# Designing a minibinder against CheR

The target was the chemotaxis protein methyltransferase CheR from Burkholderiales.

Target sequence: MSKPKRILVADDNRDAADSLAVVLEICGHETCVAYDGQQAVELAEEFGPDIVILDINMPVMDGYEAARSLRHLAGERLVLVAVTGVPMSETREKAADSGFDVHFTKPVELRDLEDAMRVK

Starting binder sequence: SPSREERIEIIVRKAVELIKKRRAERGLSDEEYDKLIEEAVKWIAEMFDPSDIEEIAEDFKKYLQ

Computed backbone of the complex, before any changes:
Amino acid sequence: MSKPKRILVADDNRDAADSLAVVLEICGHETCVAYDGQQAVELAEEFGPDIVILDINMPVMDGYEAARSLRHLAGERLVLVAVTGVPMSETREKAADSGFDVHFTKPVELRDLEDAMRVK
Amino acid sequence: SPSREERIEIIVRKAVELIKKRRAERGLSDEEYDKLIEEAVKWIAEMFDPSDIEEIAEDFKKYLQ
């Protein structure tokens, strides 16, 4: 069993965000859920996550804007994971420029998320 | 040590508790609640074996009543 992490999940698809949070809690992690990028940034300050999993396409503040704010707030210790519904060729450079450490195309597998949590 | 069926039951019962708590906290509609259950079944099946998805779904129905 890996060390418990504090994980923020941000996705405007509420059932996707909530179900991932449930599964991560079953795995022994503590979770917090946001449904847009602005909410993700605000909750991250209060929650103090080790890992943030962001859907890039969110209303109010997109995942790239959210990632830049989160990187500024938390520095290098935070693991930022991008999840996107568009081809990686369209998002790779912009995700790296926004401070993401790892990115995936939907659908994402639990194993891949667990591996991403161990990046640092 | 617990059998595979016992491990599935333990995980599903925990998932049901967490899903019911989230419904209460978020005020989920019936549609949102059903979608959350459907997605949780898929995630839990990944933890065991995708071929277990029907058994996991049946266990959810049992404990959601």
């Amino acid at each position: 069993m890996s060390k418990p992490k504090r994980i923020l999940v941000a996705d405007d698809n509420r059932d996707a965000a909530d179900s991932l949070a449930v599964v991560l809690e079953i795995c022994g992690h503590e979770t917090c859920v946001a449904y847009d990028g602005q909410q993700a940034v605000e909750l991250a300050e209060e929650f103090g996550p080790d890992i943030v999993i962001l859907d890039i396409n969110m209303p109010v503040m997109d995942g790239y804007e959210a990632a830049r704010s989160l990187r500024h707030l938390a520095g290098e210790r935070l693991v930022l994971v991008a999840v996107t519904g568009v081809p990686m060729s369209e998002t790779r450079e912009k995700a790296a420029d926004s401070g993401f450490d790892v990115h995936f195309t939907k659908p994402v597998e639990l194993r891949d998320l667990e591996d991403a949590m161990r990046v640092k | 040590s617990p059998s595979r069926e016992e491990r599935i039951e333990i995980i599903v019962r925990k998932a049901v508790e967490l899903i019911k708590k989230r419904r209460a906290e978020r005020g989920l509609s019936d549609e949102e609640y059903d979608k959350l259950i459907e997605e949780a079944v898929k995630w839990i099946a990944e933890m065991f074996d995708p071929s277990d998805i029907e058994e996991i779904a049946e266990d959810f129905k049992k404990y959601l009543q």

All structures were computed, and every statement about binding is a prediction from a modeled interface, not a measurement.

## Binder helix 2, from target S19 to L110

Design 1 changed the binder from L to V at position 36 and E to L at position 39. Predicted affinity increased. Both helix 2 positions kept their contacts, 36 with target D18 and S19 and 39 with target S19, and both gained target D15. Binder W43 also formed a hydrogen bond to target S19. Removing a negative charge near these aspartates plausibly helped, although neither edit was tested alone. This became the working design.

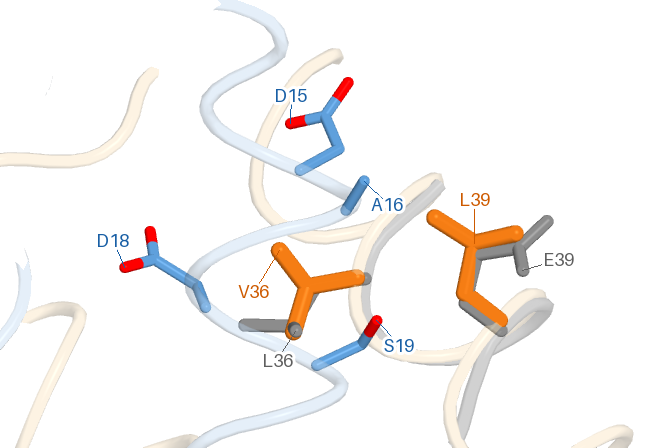
L to V at position 36 and E to L at position 39, with old side chains gray, new ones orange, and target D15, A16, D18 and S19 blue. The close-ups each come from a single predicted structure, whose polar contacts are dashed; only those that persist from model to model count as bonds in the text.

Design 2 added E to R at position 25 and E to Q at position 46, and was expected to be a much stronger binder. Position 25 made no lasting target contact in either form. Binder Q46 kept the hydrogen bond to the target L110 backbone but no longer lay against target E109. A neutral amide may have preserved the bond without repelling that glutamate, while both edits made the binder less negative. Both were carried forward.

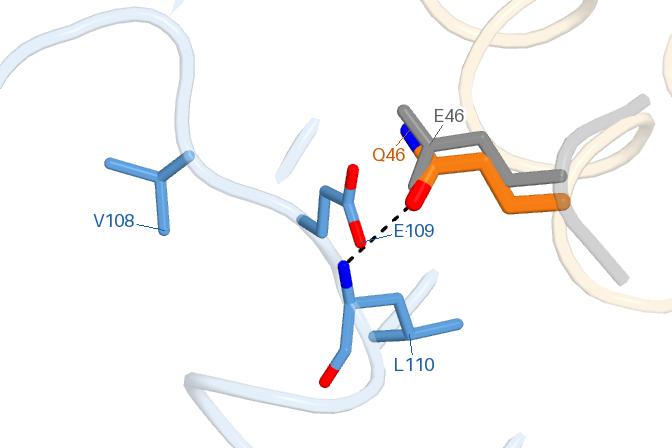
E to Q at position 46, beside target V108, E109 and L110.

## Contacts along the target helix from D15 to I26

Design 3 combined L to P at position 18 with M to L at position 47, a pair predicted to be highly damaging. Binder L18 had rested on target V22 and E25, and binder M47 on target I26 and L110. No reliable binding arrangement emerged, so the new contacts were unknown. Proline lacks a backbone NH and may have disrupted helix 1.

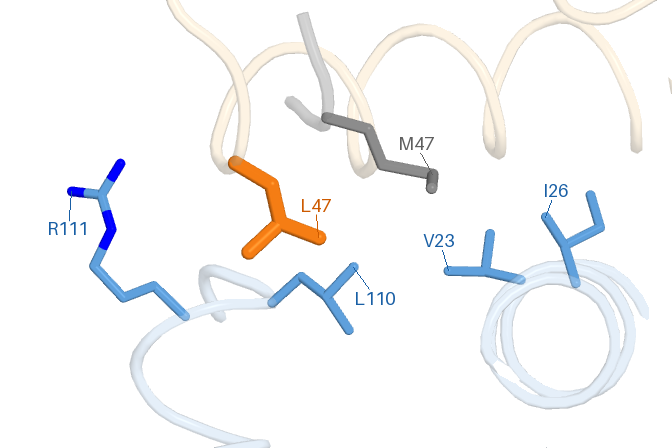
M to L at position 47, near target V23, I26 and L110.

In design 4, V to L at position 36 and Q to E at position 46 sharply decreased predicted affinity. Binder L36 lost target D15, while binder E46 lost the backbone hydrogen bond and only grazed target V108, E109 and L110. Binder W43 also lost target V108 and L113. Returning an acid to the vicinity of target E109 was a plausible cause, though not an isolated one.

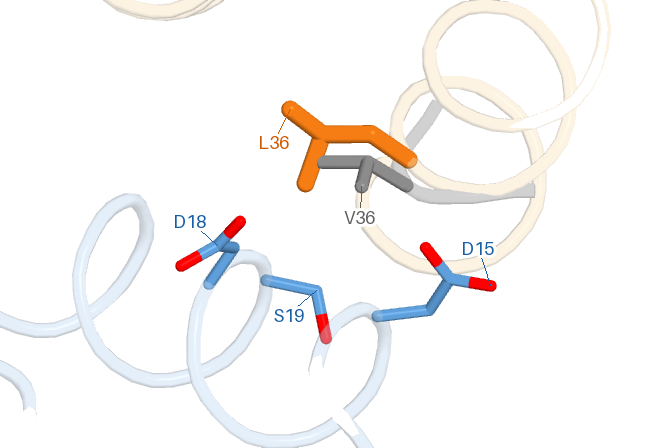
V to L at position 36, with target D15, D18 and S19.

Design 5 tried L to K at position 18 and R to W at position 22. These edits were expected to hurt greatly. Binder R22 had formed salt bridges with target D18 and E25 and a hydrogen bond to target T31. Tryptophan cannot replace that charge pairing, and lysine put a charge where leucine had met target V22. Either could have mattered, but the binder could not be placed with confidence.

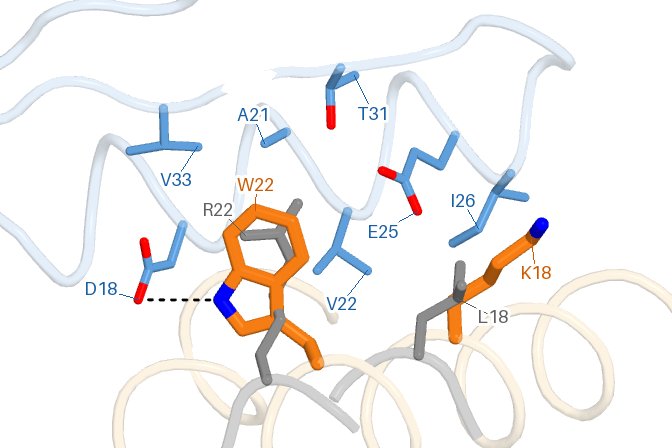
L to K at position 18 and R to W at position 22, near target D18, V22, E25 and T31.

Design 6, with L to N at position 18 and K to N at position 35, was predicted to be strongly deleterious. Its placement was also uncertain. Short, polar asparagine probably substituted poorly for leucine against target V22, or for the positive lysine that had touched target D15.

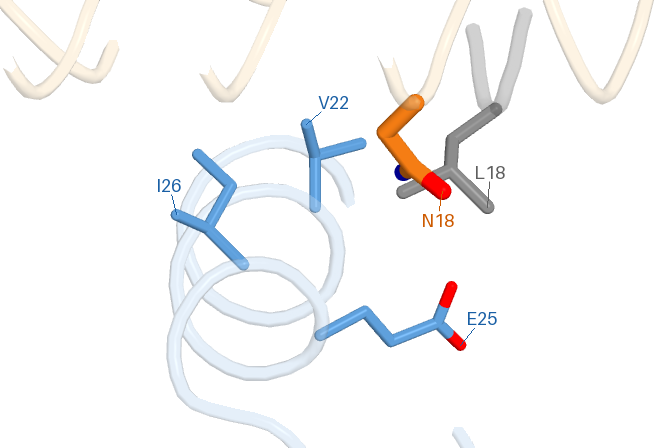
L to N at position 18, beside target V22, E25 and I26.

Design 7 introduced L to I at position 18, A to N at position 40 and Q to H at position 46. Predicted affinity decreased steeply. Binder I18 kept leucine's contacts and added target I26. Where alanine had only brushed target S19, binder N40 hydrogen-bonded to its backbone and reached target V22. However, binder H46 lost the bond to target L110, and binder W43 lost its bond to target S19. Such losses may have outweighed the gains. Design 2 remained the working design.

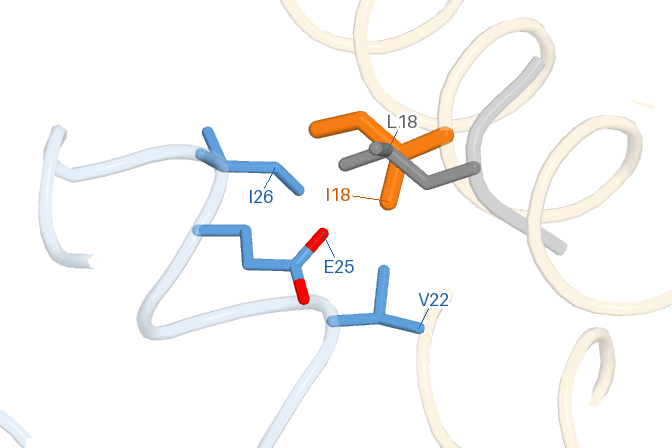
L to I at position 18, facing target V22, E25 and I26.

## The nonpolar patch around target V23 and its borders

Design 8 paired I to T at position 11 with W to L at position 43, and was expected to be a far weaker binder. Binder T11 still touched target I26. Binder L43 kept contact with target S19, L20, V23 and L110, but lost target V108 and L113 and the hydrogen bond to S19. Leucine is smaller than tryptophan and has no ring NH, which could explain these losses.

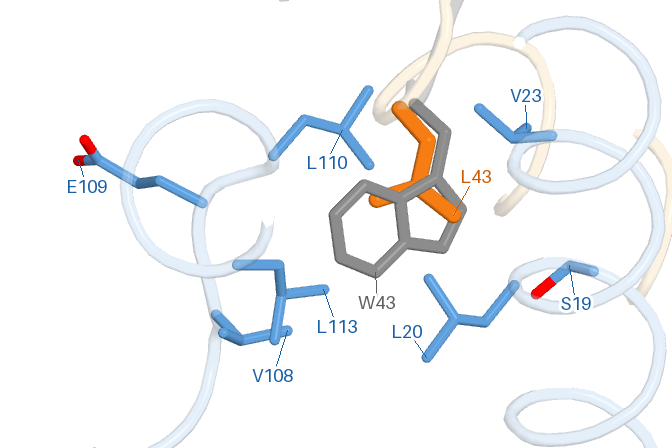
W to L at position 43, among target S19, L20, V23, V108, L110 and L113.

In design 9, A to D at position 15 and Q to S at position 46 were predicted to be very damaging. The binder adopted a different orientation. Its position 15, formerly skimming target V22 and I26, now bonded to the target L110 backbone, while position 46 left that backbone for target A16. A carboxylate may have been unwelcome beside the original nonpolar neighbors, and serine may have been too short to replace glutamine.

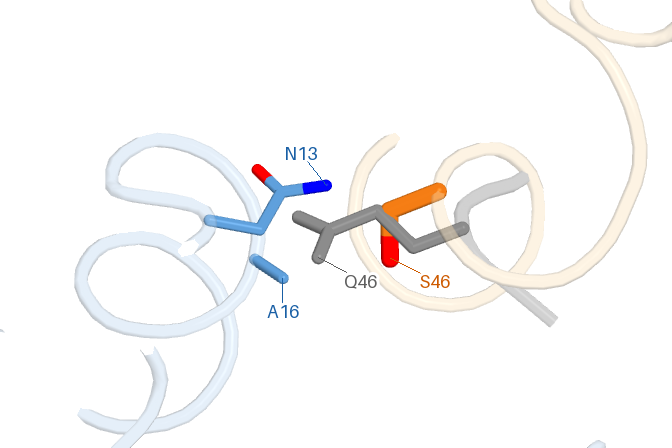
Q to S at position 46, near target N13 and A16, with the old binder superimposed on the new orientation.

Design 10 made the edits L to R at position 18 and M to V at position 47, with a large decrease in predicted affinity. No dependable complex was available to explain it. Arginine may have suited target V22 poorly, and valine has less reach than the methionine that had spanned target I26 and L110.

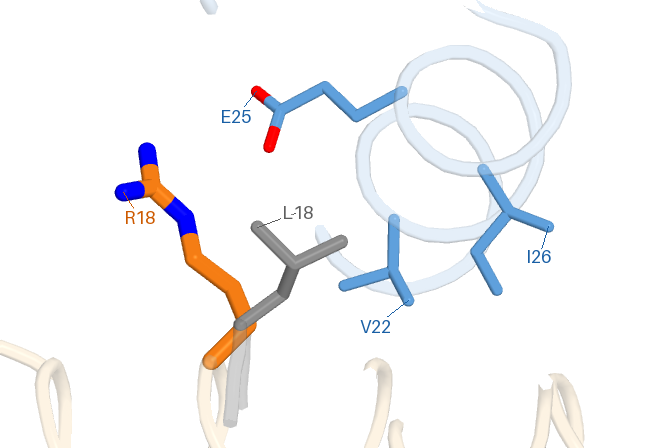
L to R at position 18, near target V22, E25 and I26, with the variant superimposed on the earlier orientation.

Design 11 carried R to F at position 26 and W to L at position 43, which were expected to hurt substantially. Binder R26 had lain against target Y35 and hydrogen-bonded to it, despite sitting near the like-charged target R14. The edits removed the side-chain donors to both target Y35 and S19, a possible cause that the unresolved binding arrangement could not confirm.

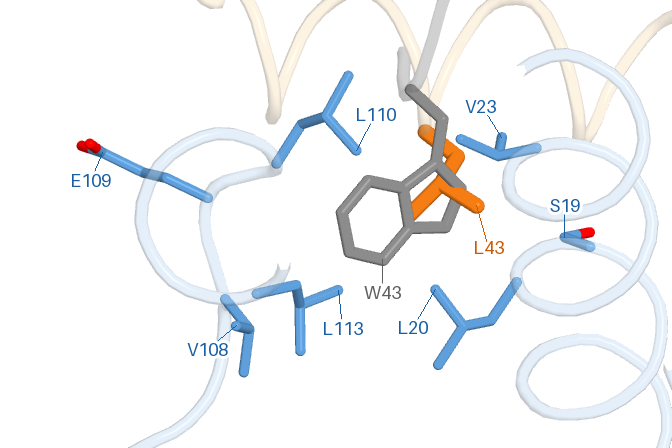
W to L at position 43, with target S19, L20, V23 and L110.

For design 12, R to K at position 22 and W to F at position 43 were predicted to be severely deleterious. Again, the binder had no trustworthy placement. Charge and aromaticity were conserved, suggesting that finer features mattered, such as arginine's broad reach between target D18 and E25 or tryptophan's bond to target S19. The working design was still design 2.

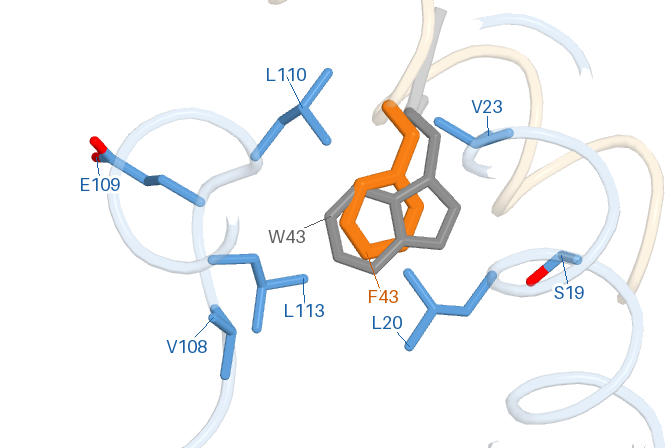
W to F at position 43, surrounded by target S19, L20, V23, V108 and L110.

## The surface around target V22 and I26

Design 13 brought together A to G at position 15, V to L at position 36 and A to V at position 40. The combination was predicted to be beneficial. Binder V40 sat against target S19 and V22, where alanine had hardly reached S19. Binder G15 only grazed target I26, and binder L36 gave up target D15. Valine may have filled spare room, though its effect was not isolated. L36 had also appeared in design 4, showing how one edit can accompany opposite outcomes. All three edits entered the working design.

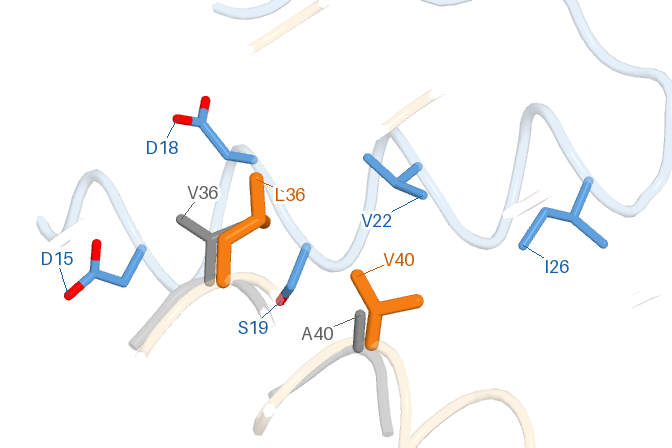
V to L at position 36 and A to V at position 40, with target D15, D18, S19 and V22.

Design 14 tested V to T at position 41 and M to I at position 47, which were predicted to be roughly neutral. Position 41 had no persistent target contact before or after, and binder I47 met target L110 as methionine had. Another nonpolar side chain apparently served as well. Neither edit was kept.

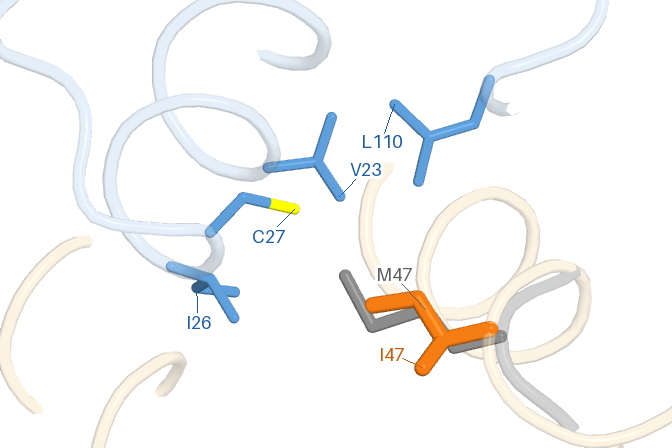
M to I at position 47, near target V23, I26, C27 and L110.

Design 15, with I to T at position 44 and M to E at position 47, was expected to be a weaker binder. Binder T44 retained little of isoleucine's contact with target I26. Binder E47 still touched target L110, but now set a charge against it, and binder W43 lost its bond to target S19. Added polarity probably suited this greasy surface poorly, and the edits were dropped.

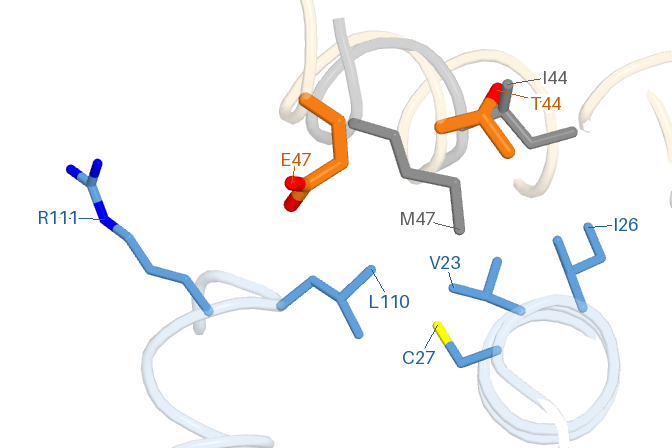
I to T at position 44 and M to E at position 47, beside target V23, I26 and L110.

In design 16, I to A at position 10 and K to Q at position 14 left predicted affinity about unchanged. Position 10 had no stable target contact either way, and binder Q14 lay against target I26 as lysine had, suggesting that this contact needed no charge. These edits were not retained.

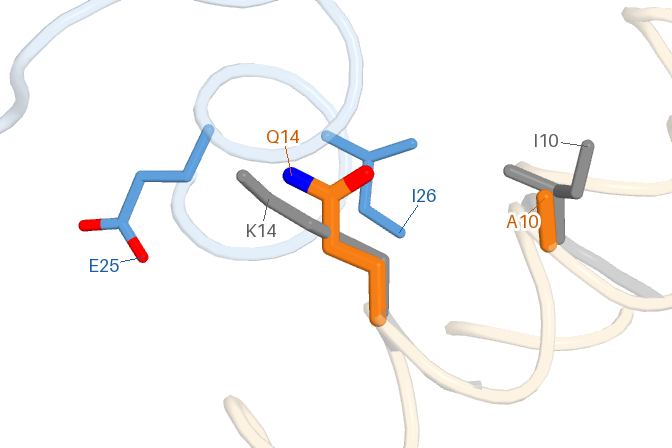
I to A at position 10 and K to Q at position 14, with target E25 and I26.

## The whole interface

Design 13 was the best overall, with a predicted affinity far above that of the starting binder.

Its sequence: SPSREERIEIIVRKGVELIKKRRARRGLSDEEYDKLIELVVKWIAQMFDPSDIEEIAEDFKKYLQ

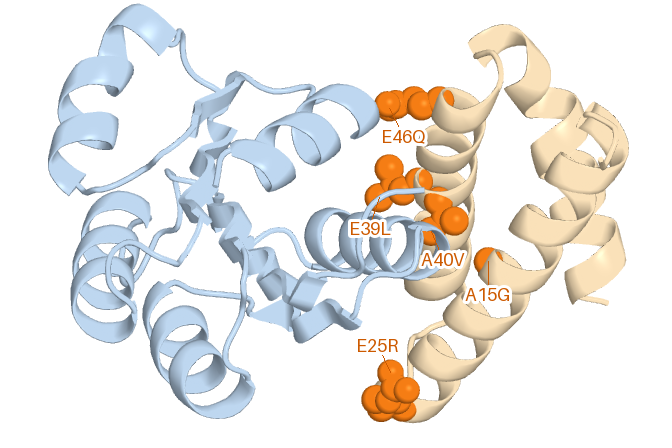
The final complex, with the target pale blue, the binder pale orange and side chains that differ from the start as orange spheres.

On binder helix 2, the predictions favored tryptophan at position 43, covering target L20, V23 and L110 while hydrogen-bonding to S19. Around it they favored nonpolar side chains at positions 39, 40, 44 and 47, and neutral glutamine at position 46 for the target L110 backbone. On helix 1, they favored leucine at position 18 beside target E25 and I26, arginine at position 22 for target D18 and E25, and arginine at position 26 for target Y35.

Because edits always came in groups, these preferences are inferences. The predictions argued against acids at binder positions 15, 39, 46 and 47, proline or polar residues at position 18, and smaller side chains at position 43. Overall, they favored a well-filled nonpolar center with specific hydrogen bonds, and neutral or positive groups facing the target's acidic edges.